Reshaping a minibinder against RimP

The surface in question on RimP, a bacterial ribosome maturation factor, is made of a helix, neighbouring beta strands and the loops around them. It mixes hydrophobic side chains with many acidic ones. All structures and outcomes here were computed, and none was tested in the lab.

Target sequence: MNRIDEIKALVVPALKKQGFEVEEVTWISKERTLQISVHNLQGETDLEACAKASECISDMLDENDLMLEGYTLEVCSPGAEREIQDIHSIQDESYVHVEFKEAMNHHQSLEGYLVPTQEGYELHYREKAVLKKVKLNEENIAFLRYAVKF

Starting binder: MKEYSIEELIKLGFRPTKKGYVNYVPSNIPANVDPDEVERELEKGLEKEEKRMSRRERRLYRRARRRFLRLLRRILRRRRR

This is the structural model for those sequences.
């Protein structure tokens, strides 16, 4: 069992008892940062809710010695740049970053609007002010996440 | 929607733990939060606390602070869209 799986096995049940659902757990090794996104099942996932969730998480990690060196725990609501595990869960237009298994339209990665259509999904992006579209599906996506448009 | 003071955002969203820091910025923060002002308030705190920190503690603090400010700025850009 890898460290992320050990962390999930510990914190997911504990957070569920506190009324939170864990969406993602990610380790960013260059930054020594553990990112955990949570959703408050009992109300808005506001600042105070996430402070409560983070306290639960940090106590659990400390009591079980899962983090041997200094680290940053980043607790967030789902959304800003979280990975999209299942493209079919997306029902509304969303701004995303995609990395392809093989280059599409001469790009290994793109940012743009993921648009649900009747036949699947399209990425709408601009290149030199021209709107372009590429089909997205499970067979051409290597990695998909939400993105913040700048 | 509740508006957060800068002091509340820092107090609840940038907190020490036994082994490091907790960073939290809600995705629904008010668009009127000024990230440069947040950075200035954190710098004030750093000056006072840094004298009490070891070199390792300072490095971890500065890393955590940078991550917090980066996350804050990224979320605020999304809110202003």
């Amino acid at each position: 069992m890898n460290r992320i799986d050990e962390i999930k096995a510990l914190v997911v049940p504990a957070l569920k008892k506190q009324g939170f659902e864990v969406e993602e757990v990610t380790w960013i090794s260059k930054e020594r940062t553990l990112q955990i996104s949570v959703h408050n099942l009992q109300g808005e996932t506001d600042l105070e809710a996430c402070a409560k969730a983070s306290e639960c998480i940090s106590d659990m990690l400390d009591e079980n010695d899962l983090m041997l060196e200094g680290y940053t725990l980043e607790v967030c609501s789902p959304g800003a740049e979280r990975e999209i595990q299942d493209i079919h869960s997306i029902q509304d237009e969303s701004y995303v970053h995609v990395e392809f298994k093989e280059a599409m339209n001469h790009h290994q990665s793109l940012e743009g609007y993921l648009v649900p259509t009747q036949e699947g999904y399209e990425l709408h992006y601009r290149e030199k002010a021209v709107l372009k579209k590429v089909k997205l599906n499970e067979e051409n996506i290597a990695f998909l996440r939400y993105a913040v448009k700048f | 929607m509740k508006e957060y003071s800068i002091e509340e955002l820092i107090k609840l969203g940038f907190r020490p733990t036994k082994k490091g820091y907790v960073n939290y910025v809600p995705s629904n923060i008010p668009a009127n939060v000024d990230p440069d002002e947040v950075e200035r308030e954190l710098e004030k705190g750093l000056e006072k606390e840094e004298k009490r920190m070891s070199r390792r503690e300072r490095r971890l603090y500065r890393r955590a602070r940078r991550r917090f400010l980066r996350l804050l700025r990224r979320i605020l850009r999304r809110r202003r869209r």

The starting binder, which had no reliable predicted placement on RimP, served as the initial working design.

The first design changed loop residue Lys18 to Glu, plus Arg63 to Lys and Ala64 to Val in the binder's third helix. Binding was expected to be weaker than the working design's. The mutations reversed a charge and added a branched side chain, but no dependable contacts explained the drop.

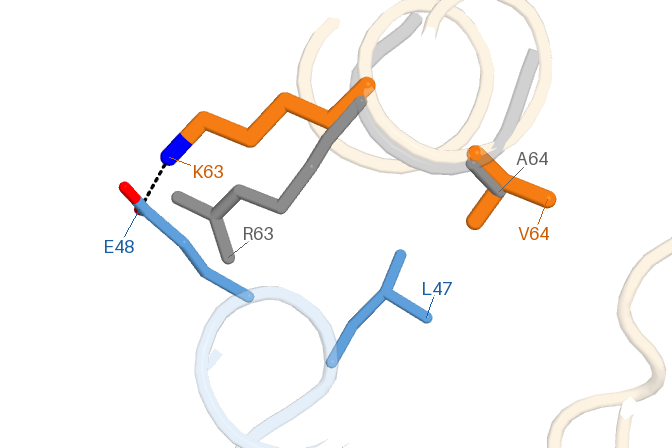
Arg63 to Lys and Ala64 to Val near target Leu47 and Glu48, with the old binder overlaid on the new pose (old side chains gray, new orange, target blue). Throughout, dashed lines are the polar contacts of just the one model drawn; the text counts only contacts that most of the models share.

Next came Leu12 to Phe in the first helix, Tyr24 to Leu in the second strand and Asn28 to Val in a loop. Against the working design, predicted binding was indistinguishable. The extra hydrophobic character did not settle the binder in place.

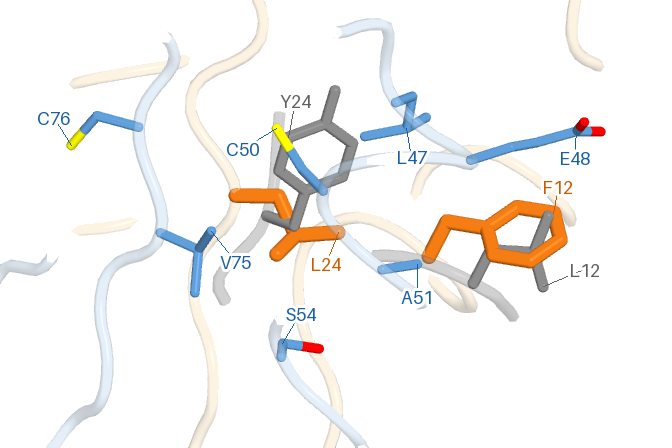
Tyr24 to Leu and Leu12 to Phe, with target Leu47, Cys50 and Ala51.

Asn23 to Asp, in the second strand, was paired with Leu71 to Met in the third helix. Modelled binding was impaired. Added negative charge might suit an acidic target poorly, though the placement was too uncertain to tell.

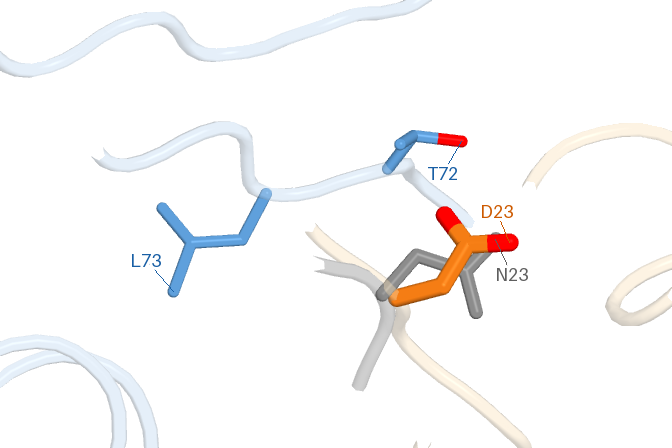
Asn23 to Asp near target Thr72 and Leu73, with the old binder overlaid.

For Ala64 to Val with Arg70 to Lys, both in the third helix, the prediction was weaker binding. Valine is a poorer helix former than alanine, but no trustworthy interface pointed to a cause.

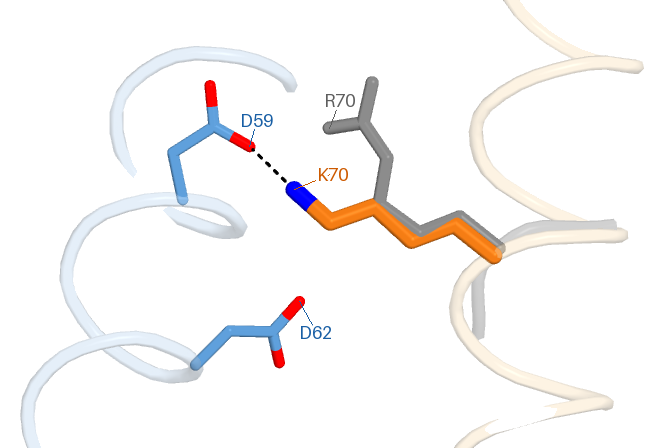
Arg70 to Lys near target Asp59 and Asp62, with the old binder overlaid.

Another design changed Tyr4 to His in the opening loop and Arg15 to Ile in the first strand. Its computed binding fell below the working design's. It gave up a positive charge and still had no clear docking site.

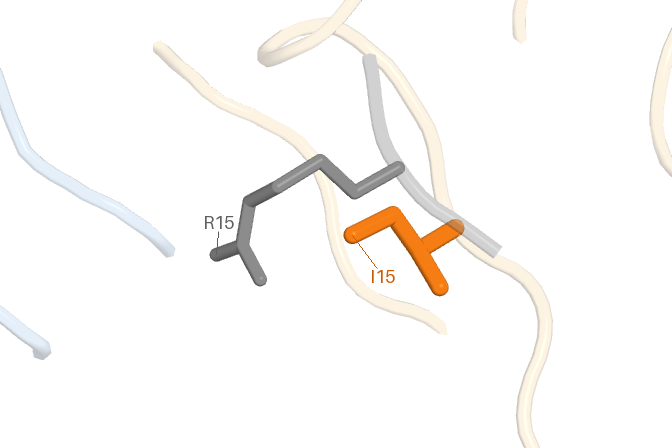
Arg15 to Ile, with the old binder overlaid and no target residue close enough to draw.

Tyr4 to His was then combined with Leu12 to Ala and, in a loop, Ser27 to Ala. Predicted binding was essentially unchanged. Contacts did emerge: His4 and Ala12 rested against target Leu47, while Ala27 grazed Ser77, Ala80 and Val148. They brought no clear gain, so the starting binder stayed.

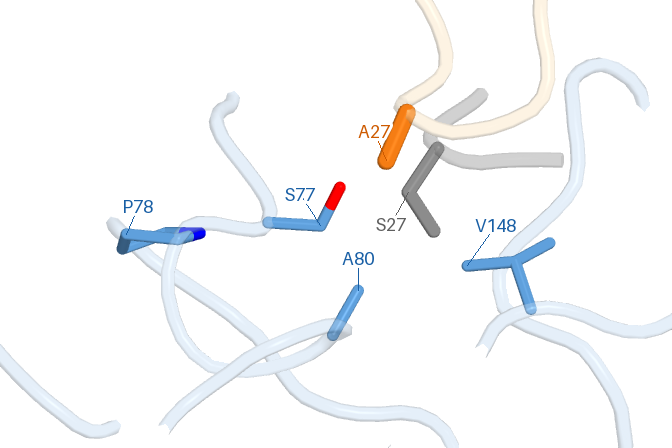
Ser27 to Ala, with target Ser77, Pro78, Ala80 and Val148.

With Tyr21 to Pro and Asn23 to Lys in the second strand, plus Ser27 to Asp, binding was expected to weaken. The position on RimP remained unresolved. Proline lacks the backbone NH used in strand pairing, a possible liability here.

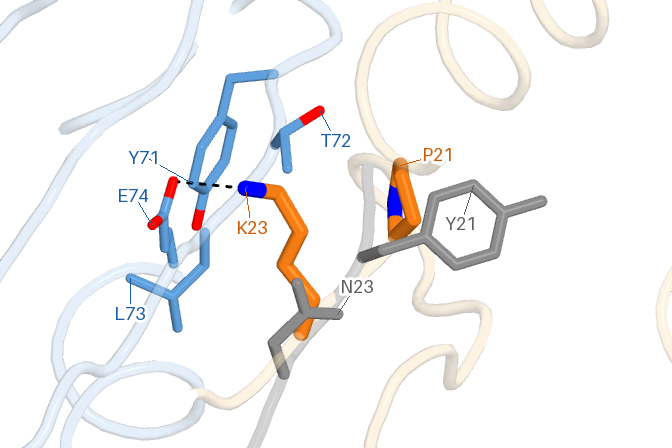
Asn23 to Lys and Tyr21 to Pro, with target Tyr71 through Glu74.

The next design carried Arg15 to Lys, Lys19 to Ile in a loop and Leu60 to Phe in the third helix. It was predicted to bind less well than the working design. Neither new hydrophobic side chain found a reliable partner.

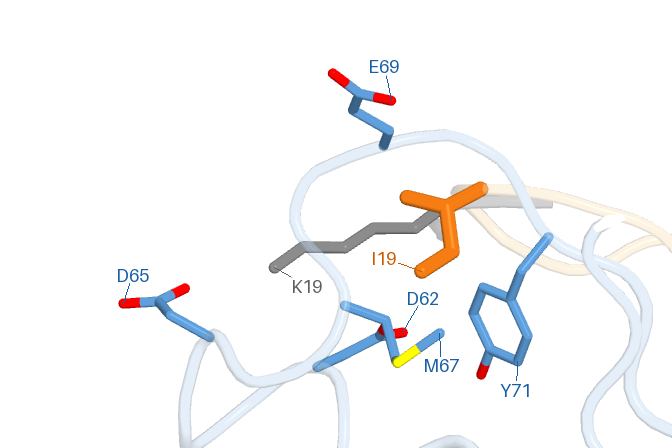
Lys19 to Ile, with target Met67, Glu69 and Tyr71.

Lys18 to Tyr came with Val22 to Pro, and modelled binding suffered. A proline in the second strand may have distorted it, but the model offered no credible contacts to check.

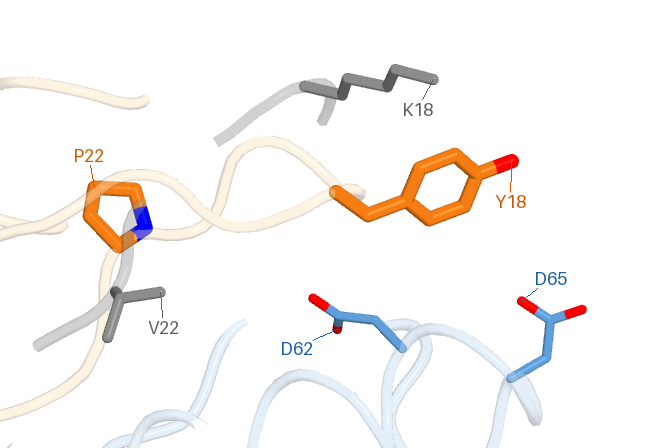
Val22 to Pro and Lys18 to Tyr near target Asp62 and Asp65, with the old binder overlaid.

For Val25 to Pro, just past that strand, and Arg66 to Phe in the third helix, expected binding was weaker. A backbone donor and a positive charge were removed, and the docking stayed uncertain.

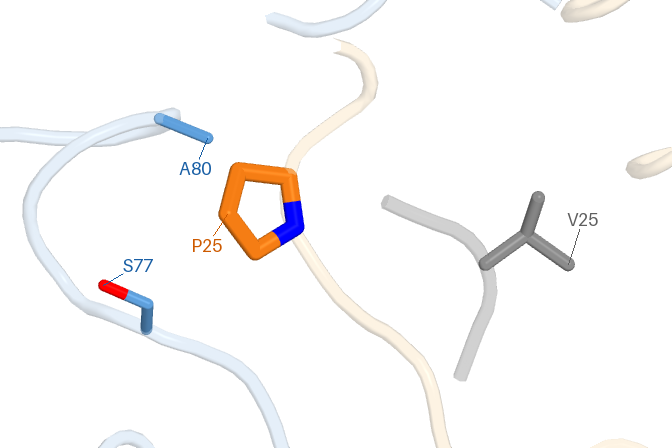
Val25 to Pro near target Ser77 and Ala80, with the old binder overlaid.

Ser27 to Asn with Leu71 to Val trailed the working design in predicted binding. These fairly conservative mutations left no well-defined interface to explain the loss.

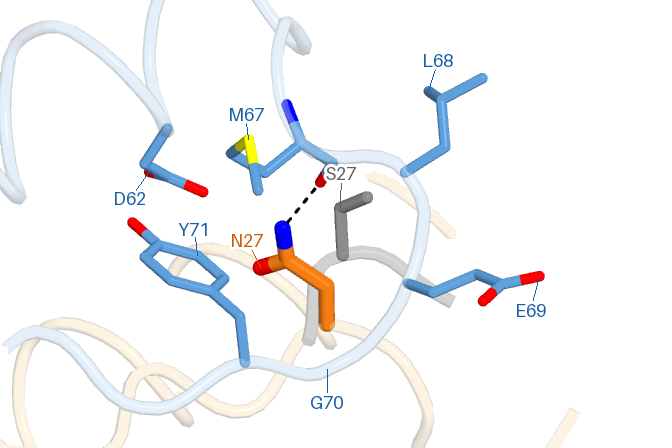
Ser27 to Asn near target Met67 through Tyr71, with the old binder overlaid.

The following design changed Tyr21 to Ala, Tyr24 to Val and Leu71 to Arg. Predicted binding was greatly improved, and this became the working design. The previously unplaced binder now lay along a RimP strand, with Ala21 forming a backbone hydrogen bond to target Leu73. Val24 nestled against Leu47, Cys50 and Ala51 on the target helix, and Arg71 formed a salt bridge with Glu74.

Removing the bulky tyrosines may have let the strands approach, while arginine offered a charge that leucine could not. The mutations arrived together, so none could take sole credit.

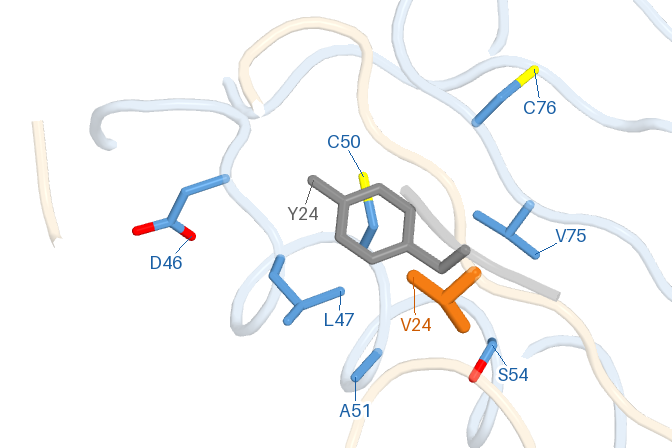
Tyr24 to Val, with target Leu47, Cys50, Ala51 and Val75.

Val22 to Gly, Val24 to Tyr and Ser27 to Val were tried next. Binding was expected to be far weaker than the working design's, and the defined placement disappeared. Val22 had packed against target Leu73 and Val24 against the helix, while Ser27 had hydrogen bonded to Ser77 and the backbone of Pro78. Glycine has no side chain to pack, tyrosine may have crowded the helix, and valine lacks serine's hydroxyl. Any of these could have contributed.

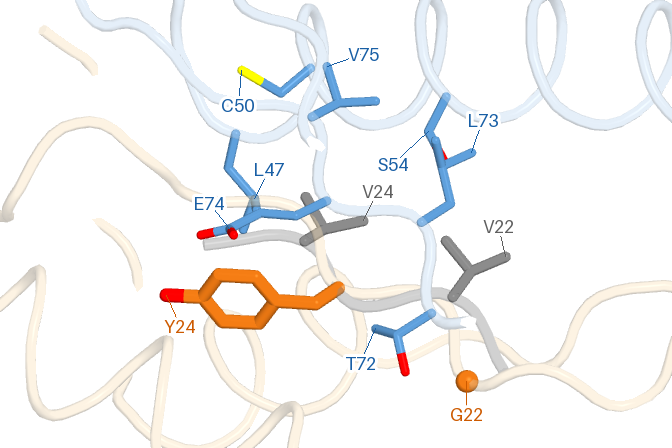
Val24 to Tyr and Val22 to Gly, with target Leu47, Cys50, Leu73 and Val75.

Ile10 to Val in the first helix was paired with Tyr61 to Leu in the third. Computed binding surpassed the working design's, and both mutations were kept. Neither position touched RimP consistently before or after, so the contacts did not explain the gain. The smaller side chains may have affected the binder's own packing.

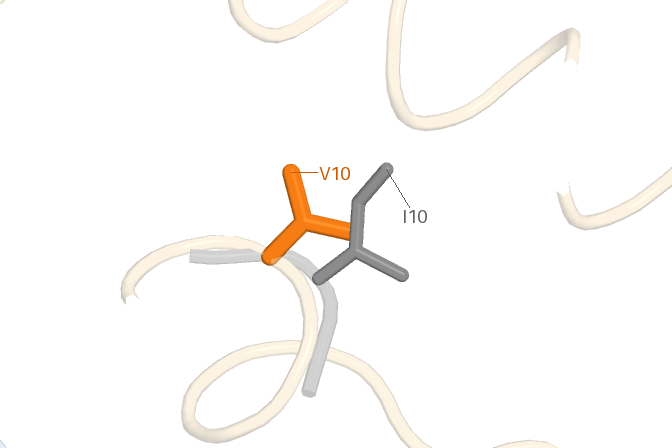
Ile10 to Val, with no target residue close enough to draw.

With Leu12 to Ile and, in the third helix, Arg74 to Trp, modelled binding was about the same, and the working design stood. Leu12 had reached target Leu47 and Ala51, whereas Ile12 met only Leu47, and binder Leu9 lost its contact with Leu47. Binder position 74 stayed out of steady contact. The edge of this hydrophobic patch seemed to tolerate some loosening.

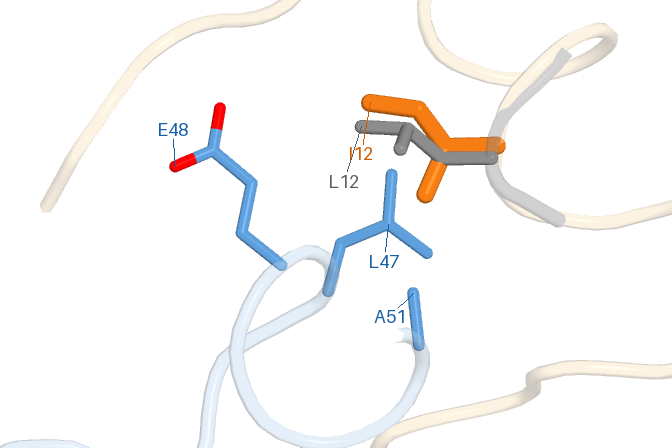
Leu12 to Ile, with target Leu47, Glu48 and Ala51.

For Lys2 to Asn in the opening loop, Ile75 to Arg in the third helix and Arg81 to Val at the tail, the prediction was much weaker binding. Lys2 had packed against target Glu48 and formed a salt bridge with it, but neutral Asn2 only brushed Glu44. Binder Asn28 also lost its hydrogen bond to the Thr45 backbone, and Arg63 its packing against Glu31.

New links, a backbone hydrogen bond from binder Lys19 to Gly70 and a salt bridge from binder Arg56 to Glu69, did not compensate. Losing the Lys2 charge was a plausible cause, though positions 75 and 81, without steady target contacts, could have mattered through the fold.

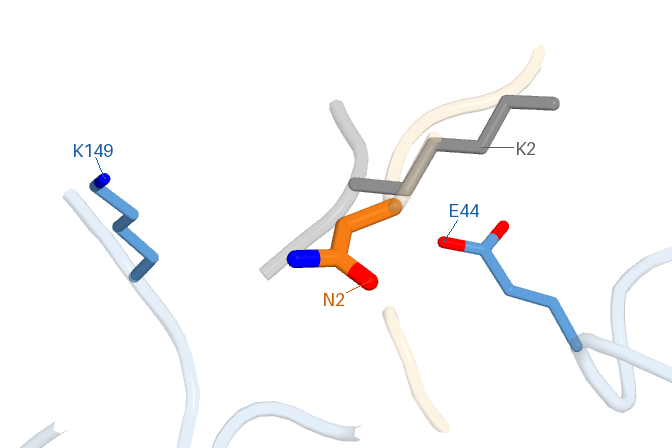
Lys2 to Asn near target Glu44 and Lys149, with the old binder overlaid.

Asn23 to Ile was combined with Leu60 to Met. Predicted binding exceeded the working design's, and both were carried forward. Ile23 kept asparagine's backbone hydrogen bonds to target Leu73 and Val75 and its packing against Glu74, and added contact with Thr72. Isoleucine favors strands, so it may have steadied the pairing. Met60 lay against Gly70 and Tyr71 just as leucine had, and its share of the gain was unclear.

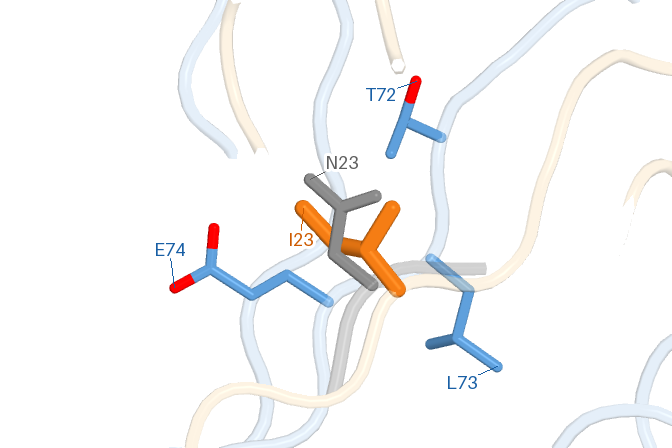
Asn23 to Ile, with target Thr72, Leu73 and Glu74.

That design was the best overall, with a confidently modelled interface and far stronger predicted binding than the start. It carried Val10, Ala21, Ile23, Val24, Met60, Leu61 and Arg71.

Final binder: MKEYSIEELVKLGFRPTKKGAVIVVPSNIPANVDPDEVERELEKGLEKEEKRMSRRERRMLRRARRRFLRRLRRILRRRRR

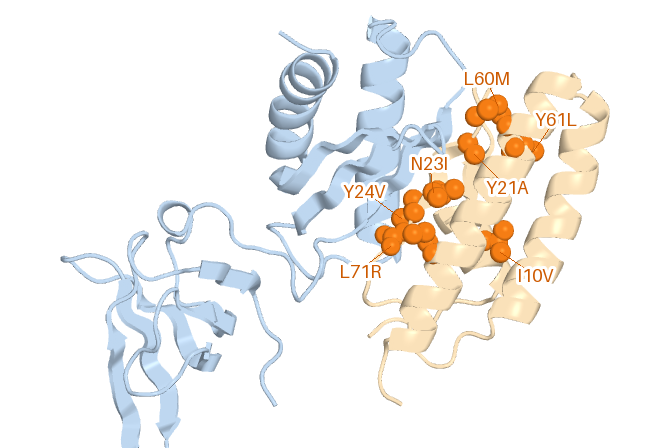
The final complex, with the target pale blue, the binder pale orange and side chains that differ from the start as orange spheres.

The predictions favored a binder that paired its backbone with RimP's strand from Tyr71 to Val75, through binder positions 19, 21, 23 and 25. Small or branched hydrophobic side chains suited this stretch: Ala21, Val22, Ile23 and Val24. Val24, Tyr4, Leu9 and Leu12 covered the helix patch around target Leu47, while Met60 lay against target Tyr71.

Around that core, the models favored polar side chains at 27 and 28, hydrogen bonding to target Ser77 and Glu44, and positive charges facing glutamates: Lys2 at Glu48, Arg67 and Arg70 at Glu31, and Arg67 and Arg71 at Glu74. Although always tested alongside other mutations, the choices they argued against were proline or glycine along the pairing strand, tyrosine at 24, and losing the hydroxyl at 27 or the charge at 2.